# Minibinder mutations against a Stenotrophomonas resolvase HTH domain-containing protein

Target: MSNTRDIDAVENLRRLVVRGIVEQTGLNEEHAMPYATAVVAVLQTEFGGERLHIPKAPPSAAQSERQLRIQRDLESGMPVNQVRIRHGVSRSTLHRMFPGGLPKKSA

Starting binder: HDDDDDEITREELRLAIDALIALAAVLIQLNMFDKPSREEFRRLIRLLKRRERRFIARVRGLKSARARRQIRRLIRRFARRILREIEEAEKQ

Folding the sequences together gives this model.
Amino acid sequence: MSNTRDIDAVENLRRLVVRGIVEQTGLNEEHAMPYATAVVAVLQTEFGGERLHIPKAPPSAAQSERQLRIQRDLESGMPVNQVRIRHGVSRSTLHRMFPGGLPKKSA
Amino acid sequence: HDDDDDEITREELRLAIDALIALAAVLIQLNMFDKPSREEFRRLIRLLKRRERRFIARVRGLKSARARRQIRRLIRRFARRILREIEEAEKQ
């Protein structure tokens, strides 16, 4: 549960840092990435532990990625309770994400 | 509401991020040279120290004593790491 939330927070932080480096230096994102990784590592060391509180990015891309990760877990056969715990979502949230029914394991 | 519950405010996190980006930009400038001259190394070190001082001064404006200590330590550690990178590159 907490691992999934920490991963999302770290990815949001890294995107913020990449954008800042690109804006300040003119590097493209590929070349900015090693520096952004170093900045994120320093932030994790200083504020780390289980909860890095990061301002929310606009939700559209992050929301889609979360839904795809949930879909992959369900299609792999992961039990719904484990999916709920792993991703920090309620049953009602899952039904809102998948209004035609929860994805089933592929044949 | 700031009594050691490990929550960083949005303002505090933004300052830390901006500072680290500004310091990393110095390292990026170093890495754009094939072989910097001695004067270019000195300019990068002066720039690094100037940016460090500016952000340390901004840290003094934060309300939380814990945030001031943590972010100041963060800035100083990162600046020293970059300084070592510059000094190692000069030995080449």

All structures and binding changes here were computed by a model, not measured.

## Round 1: R14F+R51L+R73K+R81K

In the starting binder, the first parent sequence, R73 formed a salt bridge with target E46. R51 and R81 grazed target Q24 and V42, and R14 had no stable partner. Against the parent, predicted binding was worse. No reliable complex emerged to show which mutation mattered.

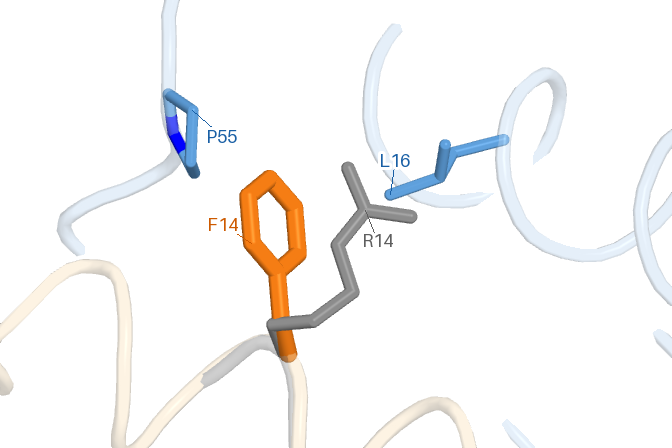
R14F near target L16 and P55, with the old side chain gray, the new one orange and target residues blue. Dashes in these pictures mark polar contacts in a single prediction; only those that persist from model to model count as bonds in the text.

## Round 2: I28L+R81W

Binder I28, on helix 1, rested against target T25, L27 and Y35, while R81 brushed V42. The model suggested that this pair made the binder far less potent. Its placement was uncertain, but leucine's different branching or tryptophan's bulk may have fitted poorly.

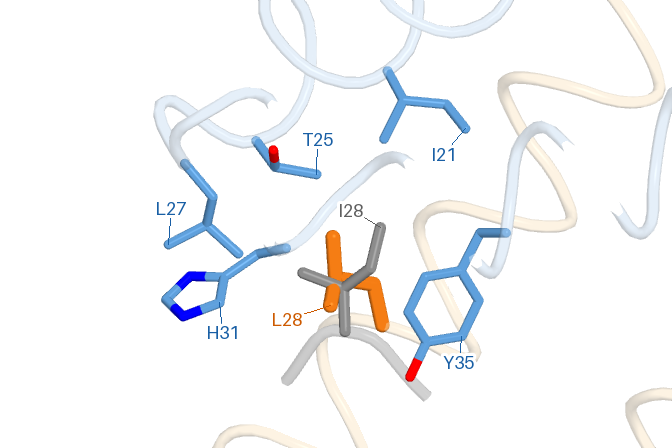
I28L with target I21, T25, L27 and Y35.

## Round 3: A25E+I28Y

Binder A25 lightly touched target Q24 and T25, beside the patch held by I28. This variant was predicted to bind much worse. No dependable structure resulted; the added charge or the large ring could have been responsible.

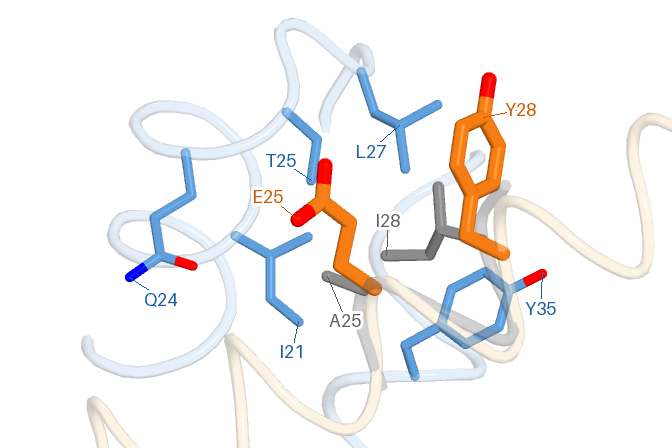
A25E+I28Y with target Q24, T25, L27 and Y35.

## Round 4: L13Q+R14V

Binder L13 lay against target P55, and its neighbor R14 made no lasting contact. According to the model, the pair likely diminished binding sharply. The complex was unresolved, though glutamine may have been a poor partner for the nonpolar proline ring.

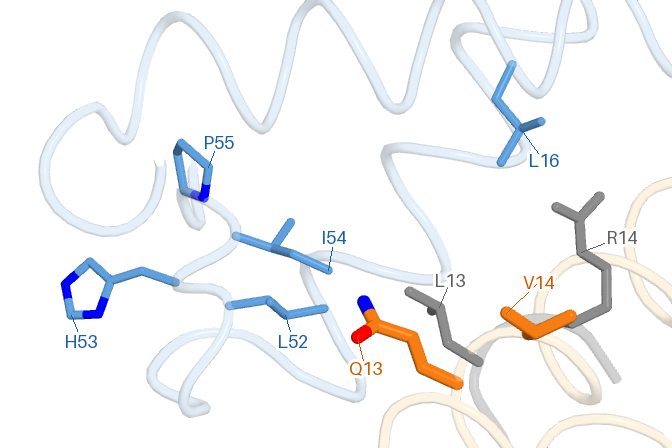
L13Q+R14V with target L16, L52 and P55.

## Round 5: I21K+R51Q

Binder I21 sat against target V17, G20, I21 and Q24, and binder R51 skimmed Q24. Predicted binding strength fell steeply. The model could not place the variant reliably. Burying lysine's charge on this mostly nonpolar surface was a plausible cost.

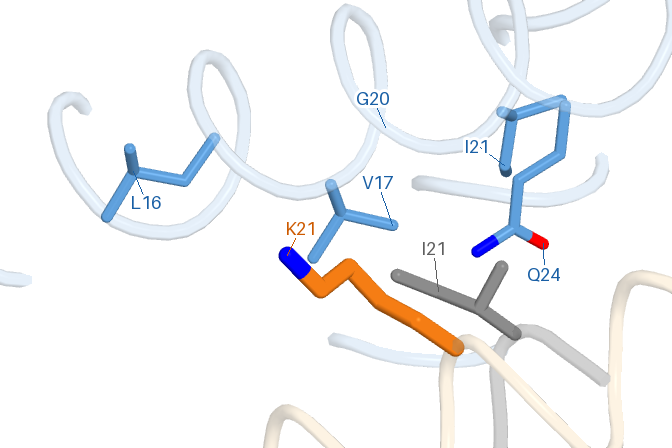
I21K with target V17, G20, I21 and Q24.

## Round 6: D18E+N31H

On helix 1, binder N31 hydrogen-bonded to target Y35, while D18 had no regular partner. Compared with the parent sequence, predicted binding was better, and both mutations were carried forward. H31 kept the hydrogen bond and E18 remained unengaged, so the contacts did not explain the gain.

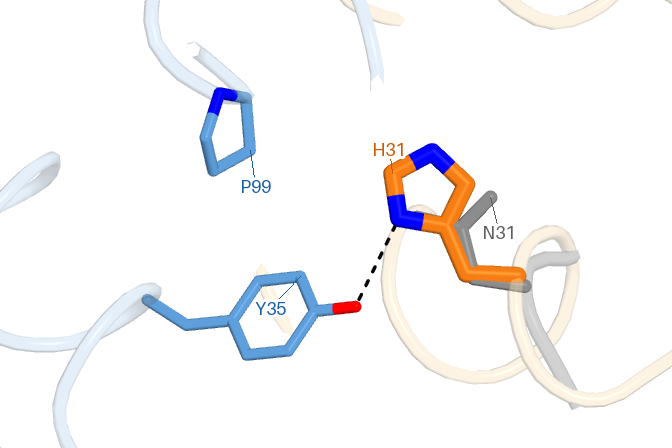
N31H with target Y35 and P99.

## Round 7: I21T+A24M

Binder I21 now touched target V17, G20 and I21, and binder A24 hardly reached V39. The model indicated a far more potent binder, which became the parent sequence.

M24 extended to target Y35 and V39, plausibly filling space that alanine had left empty, while T21 retained G20 and I21. The binder also resettled: A25 met target Q24, R51 hydrogen-bonded to it, and I28 reached target I21. Binder L27, R73 and L74 lost their links to target Y35, E46 and V42, respectively. Neither mutation was tested alone.

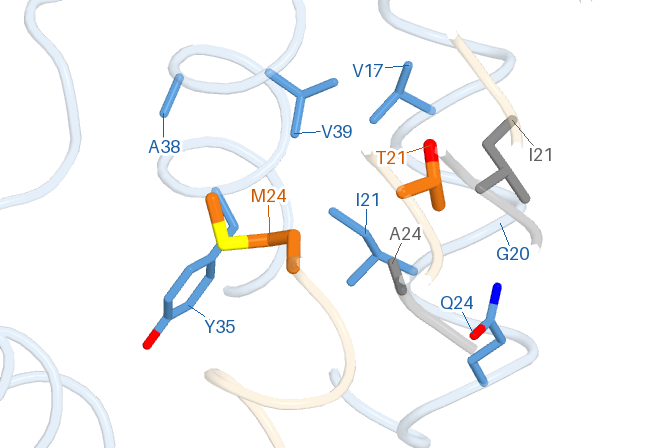
I21T+A24M with target G20, I21, Y35 and V39.

## Round 8: M32T+F33L+R51K+L74R

Binder M32 touched target T25, R51 hydrogen-bonded to Q24, and L74 on helix 3 leaned on E46 and F47. Loop residue F33 had no steady partner. This variant was expected to bind much worse, and was dropped.

R74 added a salt bridge and a backbone hydrogen bond with target E46. However, T32 disengaged, K51 only grazed Q24, and the repositioned binder's L20 left target V39 and V42. The lost contacts may have outweighed the new polar bonds.

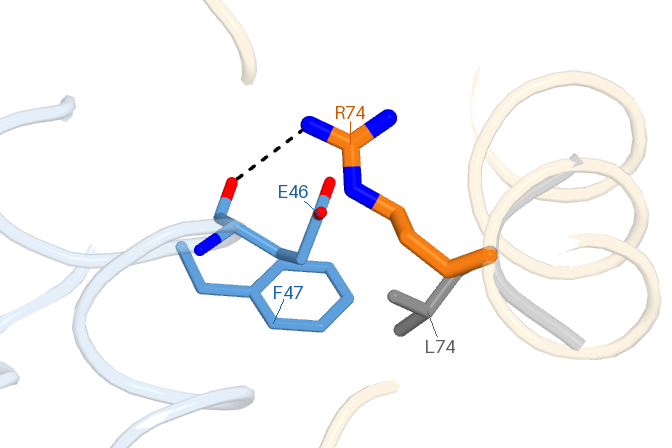
L74R with target E46 and F47.

## Round 9: L20F+E85R

Binder L20, midway along helix 1, nestled against target V39, V42 and L43; E85 had no persistent contact. By the model's estimate, the pair greatly diminished binding. F20 kept V42 and L43 but lost V39, and binder Q70 lost contacts with target E46 and F47. R85 found no partner, so the ring's bulk may have displaced the binder.

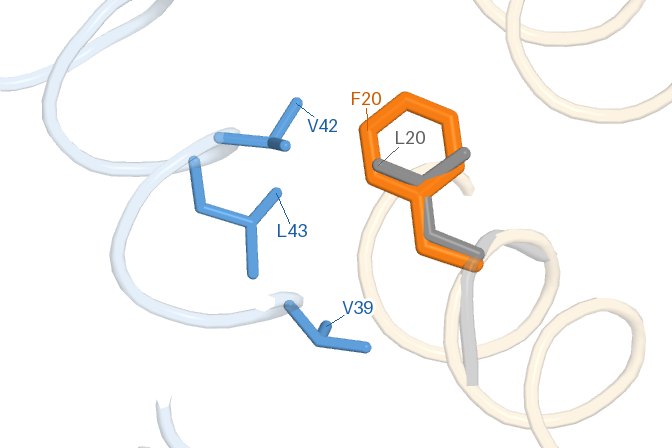
L20F with target V39, V42 and L43.

## Round 10: D34S+R77K

Binder loop residue D34 brushed target E65, and R77 on helix 3 formed a salt bridge with E46. Predicted binding strength held about level, and the parent sequence stayed. The binder moved and neither new residue kept a stable contact, suggesting that this salt bridge was dispensable.

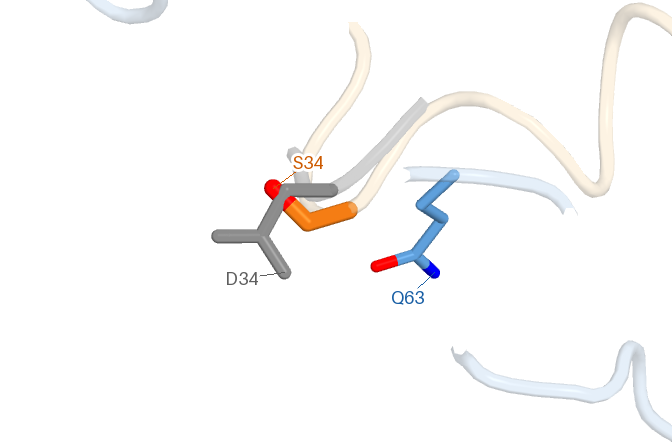
D34S near target Q63.

## Round 11: F33M+L74A

Binder F33 was unengaged, while L74 contacted target E46 and F47. Against the parent sequence, predicted binding was roughly equivalent, and the pair was not kept. M33 stayed unengaged and A74 still reached both residues, so a methyl group apparently sufficed. As the binder shifted, F78 took up the contact with target V39 that L20 lost.

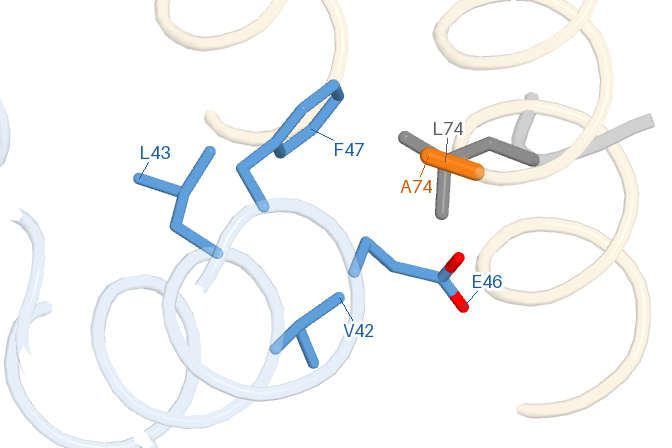
L74A with target V42, L43, E46 and F47.

## Round 12: I8E+I28F

Binder I8, in the N-terminal loop, touched target F47, and I28 covered target I21, T25, L27 and Y35. The model pointed to a far less potent binder. Without a trustworthy complex, either the charge beside F47 or another ring at position 28 could have been the cause.

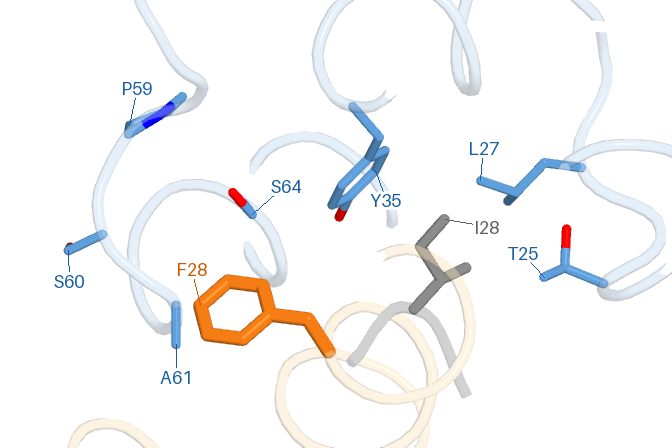
I28F with target T25, L27 and Y35.

## Round 13: A16L+D34A

Binder A16, on helix 1, lay against target F47, and D34 skimmed E65. This variant was predicted to bind worse, leaving the parent unchanged. L16 contacted target L43 instead of F47, and A34 had no steady partner. The larger leucine may have nudged the helix out of its favored position.

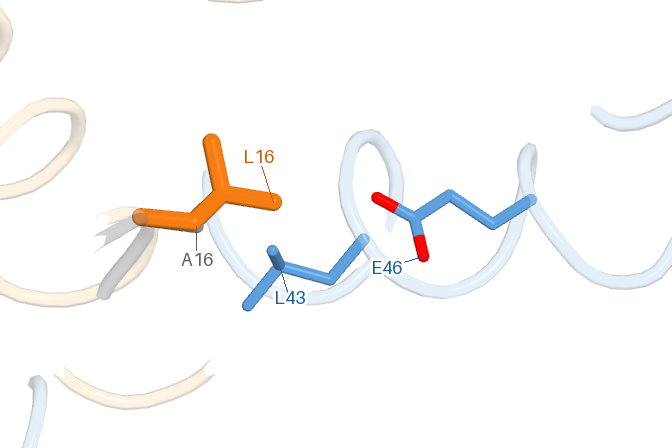
A16L with target L43 and E46.

## Round 14: A22E+Q70E+F78L+E85A

Binder Q70 hydrogen-bonded to target E46, including its backbone, and touched F47. F78 rested on target V42, A22 grazed Q24, and E85 was unengaged. The model indicated that binding likely weakened drastically. No reliable structure was obtained. One possible cause was E70, which could not donate glutamine's hydrogen bonds and would repel E46.

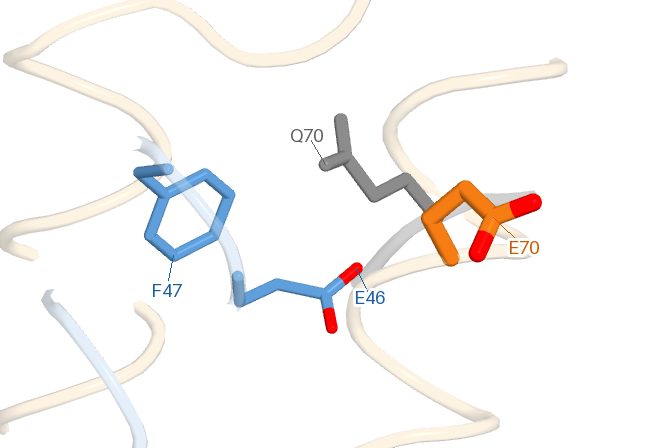
Q70E with target E46 and F47.

## Round 15: L20S+Q29M+F33L+D34Y

Binder L20 held target V39, V42 and L43. Q29 and D34 brushed target Q24 and E65, and F33 had no regular contact. Computed binding strength shrank greatly, and the variant was set aside.

S20 only grazed V39 and L43, probably leaving nonpolar surface poorly covered. M29 reached target T25, but L33 and Y34 found no partners, and binder I28 slipped off target L27.

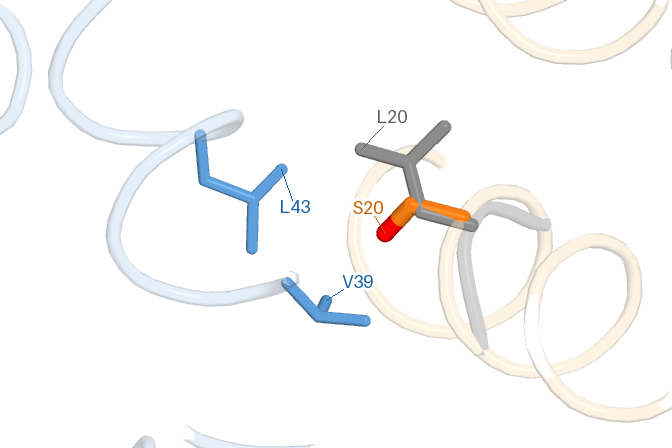
L20S with target V39 and L43.

## Round 16: I17T+I28V+R54E+L74A

Binder I17 touched target L13 and L16, I28 covered target I21, T25, L27 and Y35, and L74 met E46 and F47. R54, on helix 2, had no stable partner. Relative to the parent sequence, predicted binding was better, and all four mutations were kept.

T17 exchanged target L16 for L43, V28 and A74 preserved their predecessors' contacts, and E54 stayed unengaged. Binder T21 gained target V17, although L20 lost V39, and R51 and Q70 each lost a hydrogen bond. Smaller side chains may have let the helices seat more comfortably, but no mutation could be credited alone.

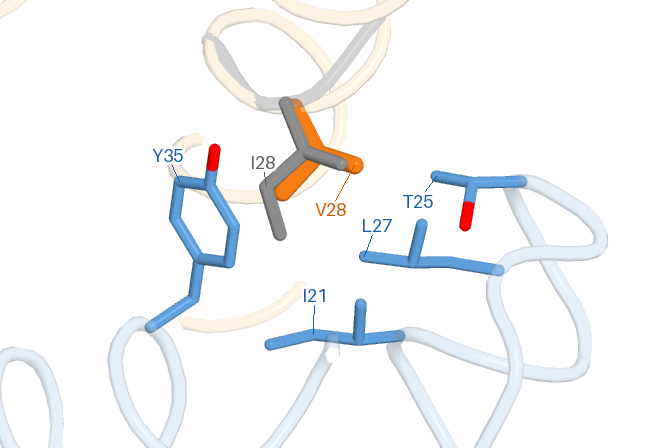
I28V with target I21, T25, L27 and Y35.

## The resulting design

The best design carried I17T+D18E+I21T+A24M+I28V+N31H+R54E+L74A. It had a confidently modelled interface and was predicted to bind far better than the start.

Final binder: HDDDDDEITREELRLATEALTALMAVLVQLHMFDKPSREEFRRLIRLLKRREREFIARVRGLKSARARRQIRRAIRRFARRILREIEEAEKQ

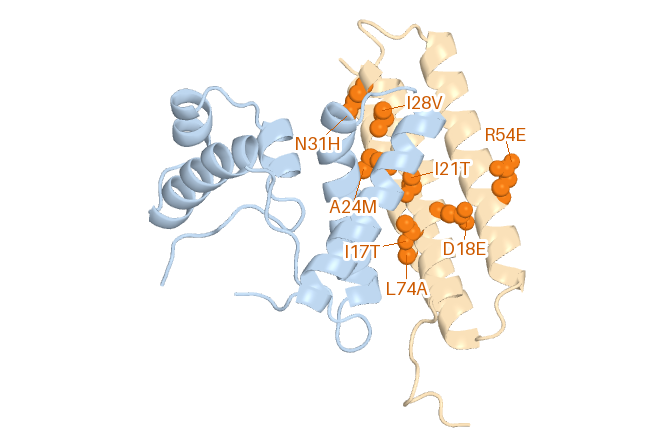
The final complex, with the target pale blue, the binder pale orange and mutated side chains as orange spheres.

## What the predictions favored

The predictions favored a largely nonpolar interface carried by binder helices 1 and 3, though every inference came from combined mutations. On helix 1, they preferred leucine at 20 against target V42 and L43, methionine at 24 against Y35 and V39, and histidine at 31 bonding to Y35. Compact β-branched residues suited positions 17, 21 and 28: threonine beside target L13 and L43, threonine over V17 and G20, and valine against I21, T25, L27 and Y35.

Target F47 was surrounded by binder I8, A16, Q70, I71 and A74, with Q70 also bonding to the backbone of target E46 and F78 covering V42. Salt bridges to E46 appeared less important than this packing.

The predictions disfavored variants with leucine or aromatic rings at binder position 28, phenylalanine or serine at 20, leucine at 16, glutamine at 13, or charges at 8, 21, 25, 70 or 74.